Researcher: What surface of the target does this binder cover?

Modeller: The target is an RRM domain-containing protein from Euteleostomi. The binder, a nanobody, lies across its beta strands and an adjoining loop, a surface mixing aromatic, aliphatic and positively charged side chains.

Researcher: The target sequence is: MNKLYIGNLSENAAPSDLESIFKDAKIPVSGPFLVKTGYAFVDCPDESWALKAIEALSGGPQPGRPSASALRRLP

The starting nanobody is: QVQLVESGGGSVQAGGSLRLSCVASGDTDRILLMGWFRQAPGKEREGVAALFPAIGYPYYADSVKGRFTVSLDNAKNTVYLQMNSLKPEDTALYYCAAPGPGRDIRLRSGNFDYWGQGTQVTVSA

Modelled complex:
């Protein structure tokens, strides 16, 4: 499963914020971010990139950045 | 705030089927996850199944895979639990639940803040 749940987003988070975060971390995505109030979903190209995203982007509170507890692959 | 109301419980012979419903109201656009839990007498409350409404993605506890199906009717803000091939060990009080903000997506009762009243399912041998 290559879909990521991204939690603990600001209610003002936009797809472009997430696009910038993933681009800066050099994590490719295979489709658009689906952004809701406080959370989002995105597809990664494969399981390896999904796991790398979790490792790279989970790391404590930062402005506009998902928390470690909220970035997970869907079961 | 989210309110959840279950219905559809009842008594059935082993091998039978029941369909539970959970109607959500309130701030339903923000519901990340709709979960089903159950608690048998003298046992811990356990996760059964869940669904992510925004993407229609379900997942199940191993004990119910292949027998139970969770589904969503977005127009009615209703999640269903179709229970087939019921066994006496499925006898329990079934709850619908939803997490508050910032919770883990694991199907553990501690991640869920909004609960229905429960609906009883009884499966006789």
């Amino acid at each position: 499963m290559n879909k990521l749940y991204i939690g603990n987003l600001s209610e003002n988070a936009a797809p472009s914020d997430l696009e910038s975060i993933f681009k800066d971390a050099k994590i490719p995505v295979s489709g658009p971010f689906l952004v809701k109030t406080g959370y989002a979903f995105v597809d990664c190209p494969d399981e390896s990139w999904a796991l790398k995203a979790i490792e790279a982007l989970s790391g404590g509170p930062q402005p506009g950045r998902p928390s470690a507890s909220a970035l997970r692959r869907l079961p | 705030q989210v309110q959840l109301v279950e219905s559809g419980g009842g008594s059935v012979q082993a091998g039978g089927s029941l369909r539970l419903s959970c109607v959500a109201s309130g701030d339903t656009d923000r519901i990340l996850l709709m979960g089903w839990f159950r608690q048998a007498p003298g046992k811990e409350r356990e996760g059964v199944a869940a669904l992510f409404p925004a993407i229609g993605y379900p997942y199940y506890a191993d004990s119910v895979k292949g027998r139970f199906t969770v589904s969503l009717d977005n127009a009615k803000n209703t999640v269903y639990l179709q229970m087939n091939s019921l066994k006496p060990e499925d006898t329990a009080l079934y709850y619908c639940a939803a997490p508050g903000p910032g919770r883990d997506i694991r199907l553990r009762s501690g991640n869920f803040d909004y609960w229905g009243q429960g609906t009883q399912v009884t499966v006789s041998a």

How should I read the comparisons?

Modeller: Every verdict on binding is a prediction from a computed structure, and neither is measured. Each mutant is built on the incumbent, the best design so far, and compared with it. Numbering runs sequentially along each chain and follows no antibody scheme.

Researcher: Does Y57R, in CDR2, weaken or strengthen the binder's grip?

Modeller: It weakens the predicted grip, so the starting design stays. Y57 rests against target M1, L74 and P75 and hydrogen bonds to the P75 backbone. The mutant has no reliable pose, so I can only infer that flexible, charged arginine replaces a ring poorly on this nonpolar patch.

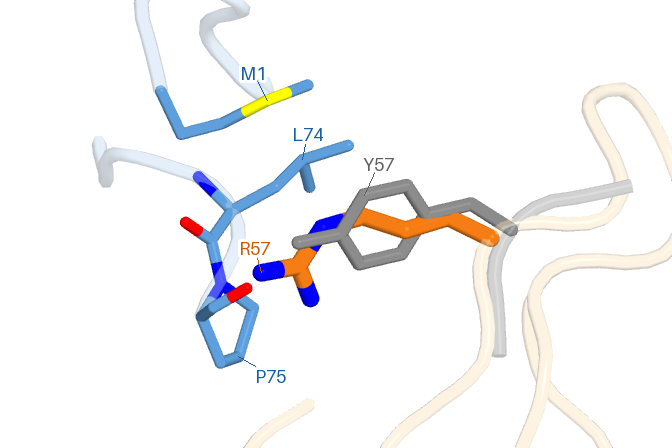
Y57R overlaid on the incumbent's pose, with the old side chain gray, the new one orange, and target M1, L74 and P75 blue. Dashes in these pictures mark polar contacts in a single prediction; the text follows the consensus of the predictions, so the two can differ.

Researcher: Does R30Q+Y57S+G102N improve binding?

Modeller: No, predicted binding is worse. In the incumbent, R30 in CDR1 meets target T37, and G102 in CDR3 grazes target N8. The mutant's placement is uncertain. Serine is probably too small to cover the patch under Y57, but any of the edits could contribute.

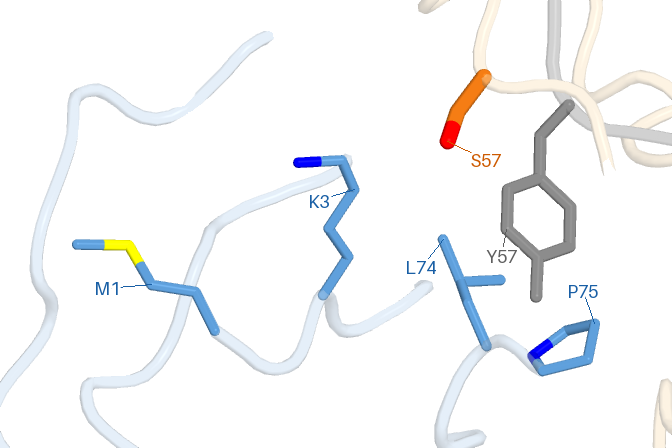
Y57S beside target M1, K3, L74 and P75.

Researcher: True or false: A54D+R108T would outperform the incumbent.

Modeller: True, it is predicted to bind better, and both edits carry forward. In CDR2, A54 simply leans on target K36. D54 keeps that contact and adds a salt bridge to the lysine and a hydrogen bond to target Y39. Position 108 in CDR3 has no lasting contact before or after. The carboxylate is the likelier explanation, though this pair does not isolate it.

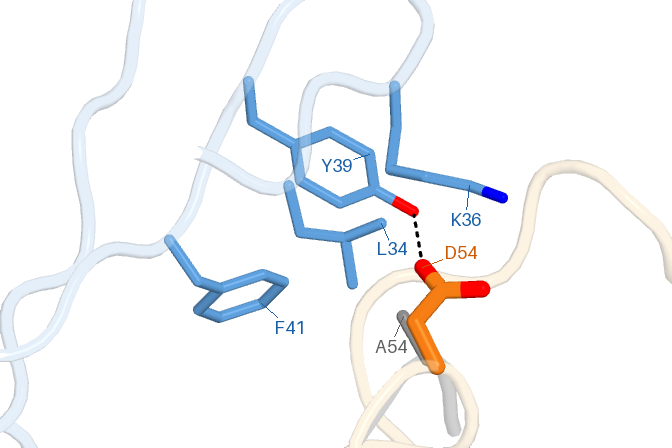
A54D among target L34, K36, Y39 and F41.

Researcher: Does I31V+F52K impair binding?

Modeller: Yes, modelled binding is severely impaired. I31 in CDR1 only brushes target Y39, whereas F52 in CDR2 sits against target F41 and L74. The new contacts cannot be assigned, but putting a charged lysine between those hydrophobic residues would plausibly be costly.

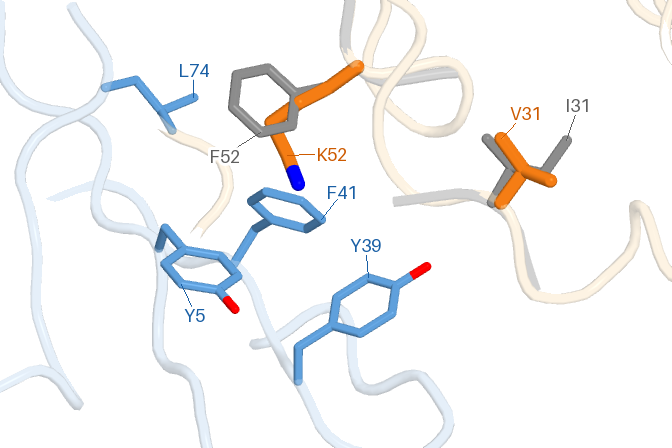
F52K and I31V overlaid on the incumbent's pose, with target Y5, Y39, F41 and L74.

Researcher: Does the D104E mutant bind more tightly or more loosely than the incumbent?

Modeller: More loosely, by prediction, so D104 stays. This CDR3 residue forms a salt bridge with target R72 as either aspartate or glutamate. The side chain grows by a methylene, but the contacts do not explain the loss.

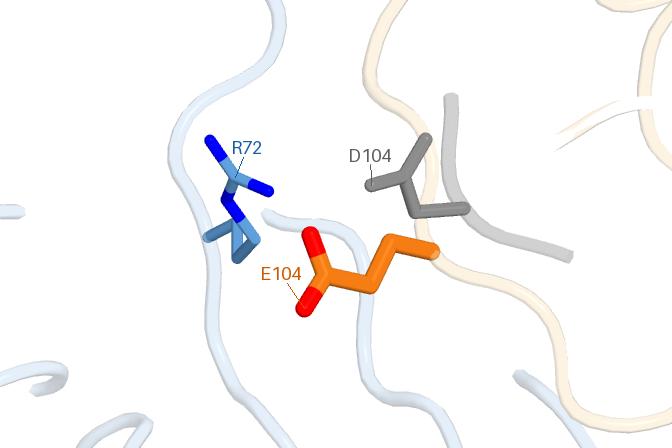
D104E beside target R72.

Researcher: Does F52M+I55M+R106K help or hurt?

Modeller: It hurts predicted binding badly. F52 and I55 in CDR2 both meet target F41, with I55 also reaching target K3. R106 in CDR3 lies near the similarly charged target R72, and lysine keeps that charge. With no trustworthy pose, I can only suggest that flexible methionines fit less snugly than a ring and a branched side chain.

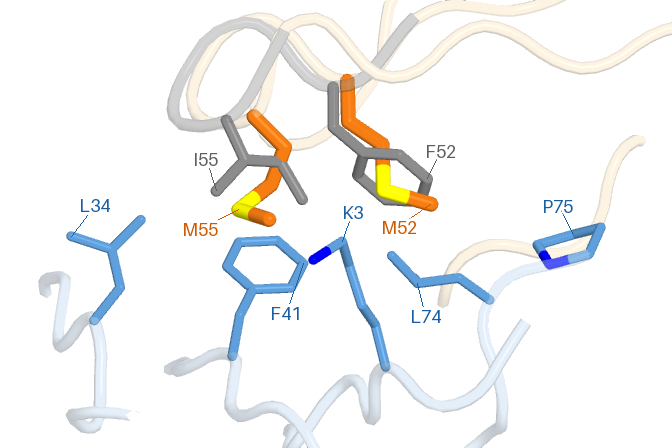
I55M and F52M with target K3, L34, F41, L74 and P75.

Researcher: Does P99K+G102N+I105F, all in CDR3, weaken or strengthen the grip?

Modeller: It strengthens the computed grip and becomes the incumbent. I105 touches target Y5 and R72, and the larger F105 extends to L74 and P75 as well. N102 gains a hydrogen bond through its backbone to target Y5, while position 99 makes no steady contact either way.

Elsewhere, binder F52 gains target P75, Y57 gains target K3, and P101 gains target Y39, although the D104 salt bridge disappears. Broader packing may outweigh that loss, but no single edit can take the credit.

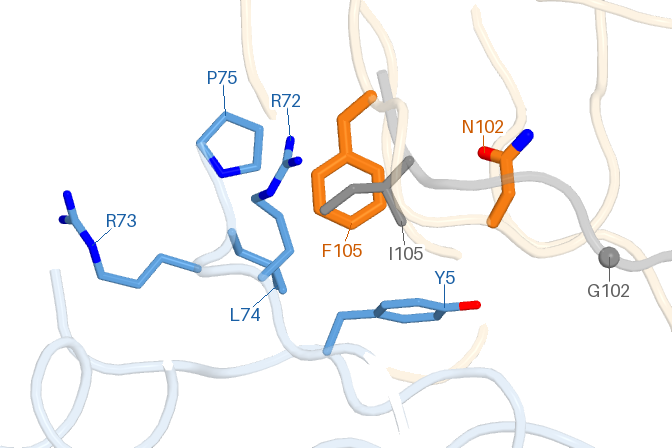
I105F and G102N with target Y5, R72, R73, L74 and P75.

Researcher: Does L32P+I55V+Y57T improve binding?

Modeller: No, it is expected to make binding much worse. P32 in CDR1 still meets target Y5 and Y39, and V55 still meets target K3 and F41. T57 keeps only target L74, giving up K3, P75 and the hydrogen bond. Binder F52 and R103 also lose contacts, despite gains at R30, D54 and P101. Trimming these side chains together probably leaves the interface less well filled.

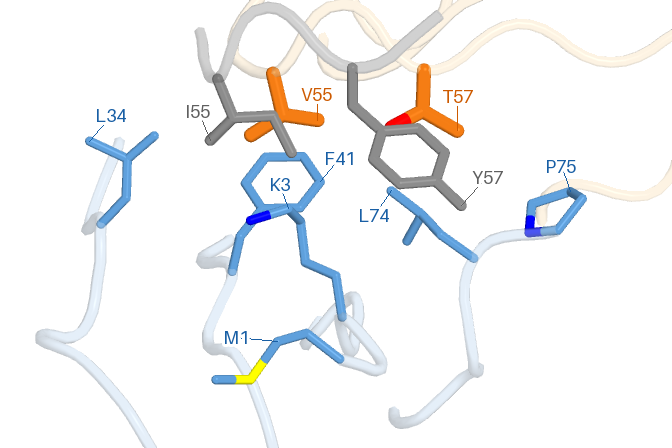
I55V and Y57T with target K3, F41, L74 and P75.

Researcher: True or false: D29T+F52M would outperform the incumbent.

Modeller: False, it is predicted to fall far short. D29 in CDR1 hardly reaches target Y39, while F52 now contacts target F41, L74 and P75. The mutant cannot be placed reliably. Losing the ring is my main suspect, though F52M again comes with another change.

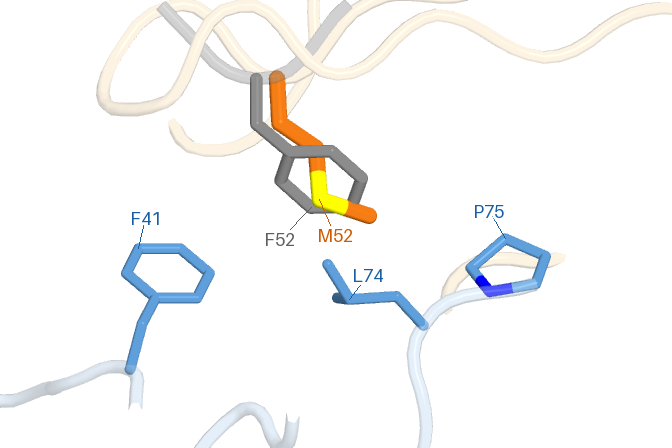
F52M beside target F41, L74 and P75.

Researcher: Does I55V+Y57D+N111D impair binding?

Modeller: Yes, heavily, in the prediction, and no dependable pose emerges. N111 in CDR3 has no stable contact to lose, so the CDR2 edits look more relevant. Valine shortens the side chain against target K3 and F41, and aspartate puts a small charged group where tyrosine covers target L74 and P75.

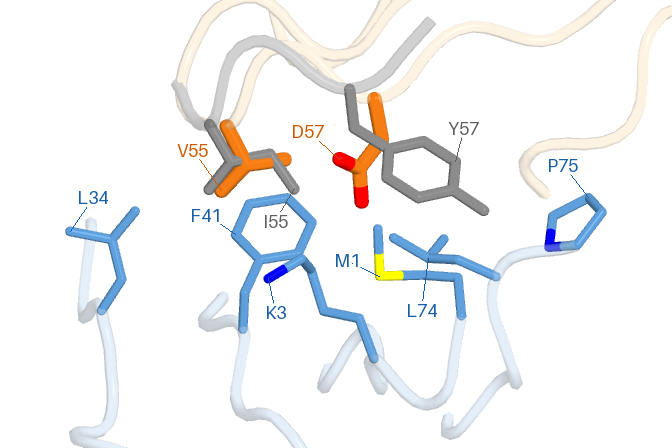
Y57D and I55V with target K3, F41, L74 and P75.

Researcher: Does N102G+F105P bind more tightly or more loosely than the incumbent?

Modeller: Far more loosely, as modelled. G102 keeps the backbone hydrogen bond to target Y5, so that bond does not need asparagine. P105 retains target Y5 and R72 but no longer reaches L74 or P75. Binder F52 also loses target P75, and R103 loses target Y5. This suggests that the F105 ring is valuable for spanning strands and loop.

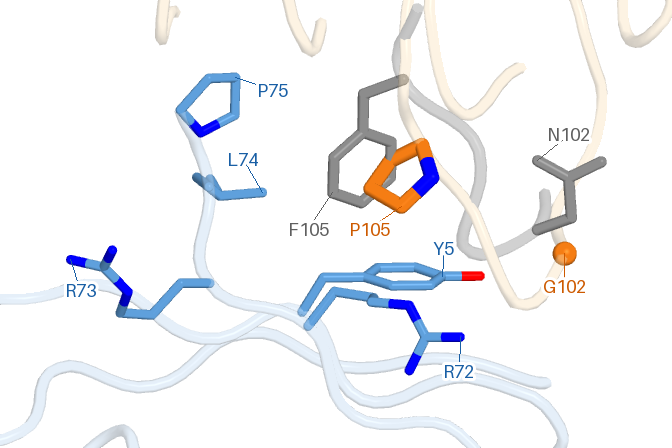
F105P and N102G with target Y5, R72, R73, L74 and P75.

Researcher: Does L32P alone help or hurt?

Modeller: It hurts predicted binding, so leucine stays. Both residues lie against target Y5 and Y39, but other contacts shift. Binder Y57 loses target K3, R103 loses target Y5, and F105 loses target L74, while binder R30, D54 and P101 gain contacts. Proline is shorter and constrains the backbone, which may seat the nanobody less favorably.

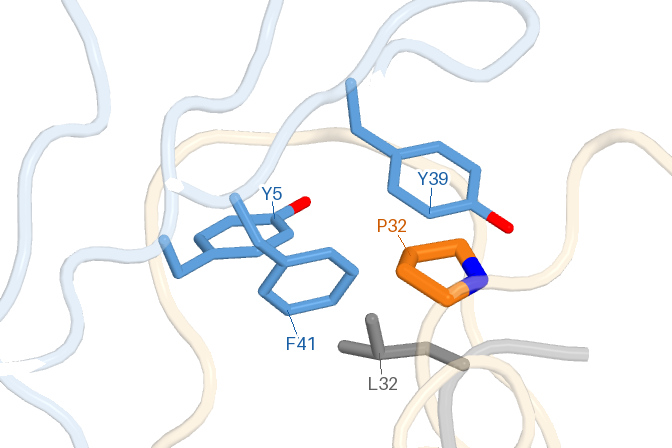
L32P beside target Y5, Y39 and F41.

Researcher: Does R30S+L32I+F52W weaken or strengthen the grip?

Modeller: It greatly weakens the predicted grip. S30 gives up a glancing contact with target T37, I32 adds target F41 to Y5 and Y39, and W52 keeps the partners of F52. However, N102 loses its hydrogen bond and F105 loses target P75. The bulkier ring or altered branching may displace CDR3, though these changes only partly explain so large a drop.

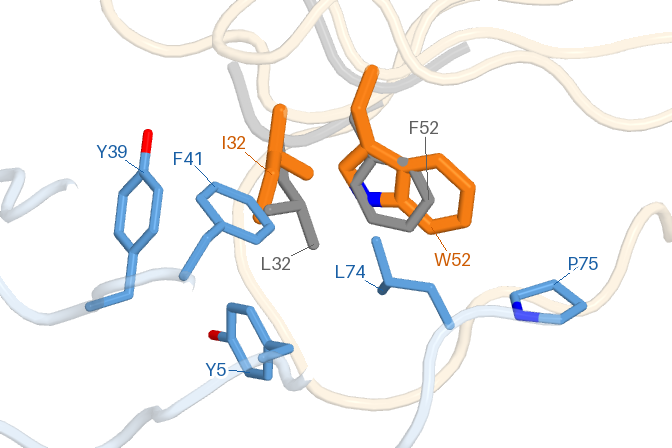
F52W and L32I with target Y5, Y39, F41, L74 and P75.

Researcher: Does I31L+F52A+Y57K improve binding?

Modeller: No, computed binding is far worse. I31 is marginal against target Y39, but F52 and Y57 both cover target L74 and P75. The mutant's pose is unresolved. Removing both rings presumably strips away much of the hydrophobic surface that CDR2 offers this loop.

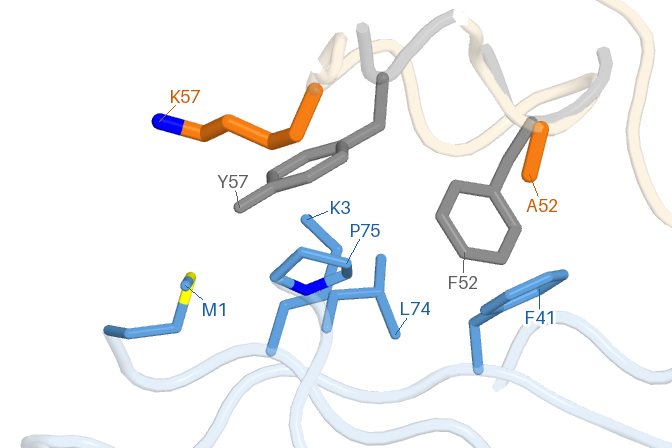
Y57K and F52A overlaid on the incumbent's pose, with target M1, K3, F41, L74 and P75.

Researcher: True or false: R103P, in CDR3, would outperform the incumbent.

Modeller: True, it is predicted to bind better and becomes the incumbent. R103 lies against target Y5, A70 and R72 and makes a backbone hydrogen bond to R72, but also brings its positive charge close to that arginine. P103 keeps the packing and loses both the bond and the charge. Relief of repulsion, perhaps with a stiffer loop, appears to be worth more than the bond.

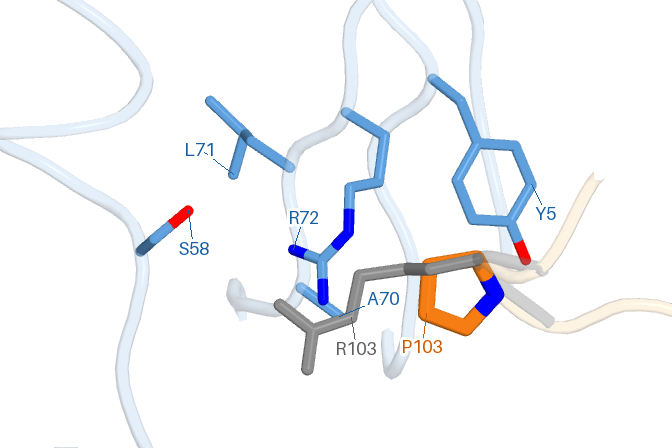
R103P with target Y5, S58, A70, L71 and R72.

Researcher: Does D54A impair binding?

Modeller: Yes, predicted binding is impaired, so D54 stays. Aspartate presses against target K36 and F41, with a salt bridge to K36 and a hydrogen bond to Y39. Alanine only skims target L34, K36 and F41. This reversal isolates position 54 and supports the inference that its polar contacts contribute.

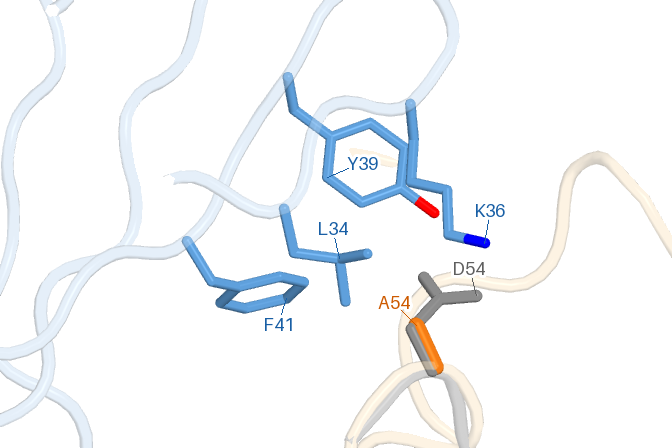
D54A among target L34, K36, Y39 and F41.

Researcher: Does D54Y+Y57I+Y59M, all in CDR2, bind more tightly or more loosely?

Modeller: Much more loosely, by prediction. Y54 still touches target K36 but lacks the salt bridge and hydrogen bond. I57 meets target M1, K3 and L74 but loses P75 and the bond to its backbone, while M59 keeps tyrosine's contact with target P75. Gains in CDR1, including a salt bridge from D29 to target K36, apparently cannot compensate.

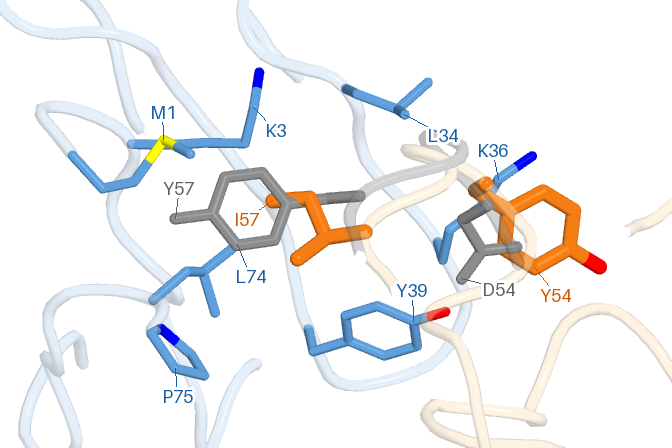
Y57I and D54Y with target M1, K3, K36, Y39, L74 and P75.

Researcher: Which design is best overall?

Modeller: The one carrying A54D+P99K+G102N+R103P+I105F+R108T. It is predicted to bind far better than the start, and its interface is modelled with confidence.

Its sequence is: QVQLVESGGGSVQAGGSLRLSCVASGDTDRILLMGWFRQAPGKEREGVAALFPDIGYPYYADSVKGRFTVSLDNAKNTVYLQMNSLKPEDTALYYCAAKGPNPDFRLTSGNFDYWGQGTQVTVSA

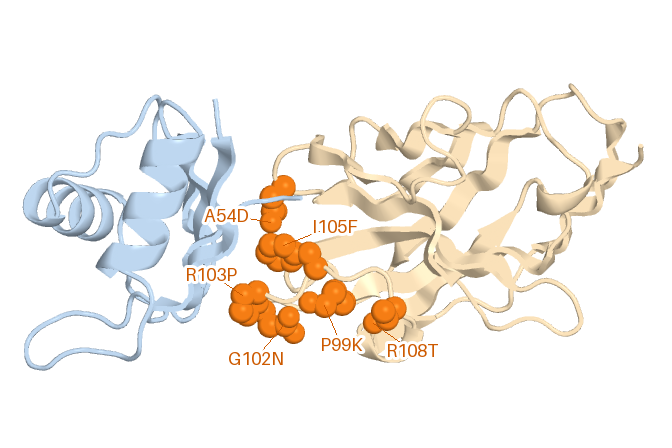
The final complex, with the target pale blue, the binder pale orange, and side chains that differ from the start as orange spheres.

Researcher: What does this target want from a binder?

Modeller: The predictions favor aromatic rings at binder positions 52, 57 and 105, gathered around target L74 and P75. F52 also covers target F41, Y57 bonds to the target backbone, and F105 reaches target Y5 and R72. Around them, L32 meets target Y5 and Y39, I55 meets target F41, and Y59 meets target P75. The evidence for 52, 55, 59 and 105 comes only from combined edits, and binder K99 and T108 may just be passengers.

For charge, they favor aspartate at 54, facing target K36 and Y39, and neutral proline over arginine at 103, beside target R72. They disfavor proline at 32, even though it suits 103, and every mutant here that replaces F52 or Y57, whether with something small, flexible, charged or bulkier.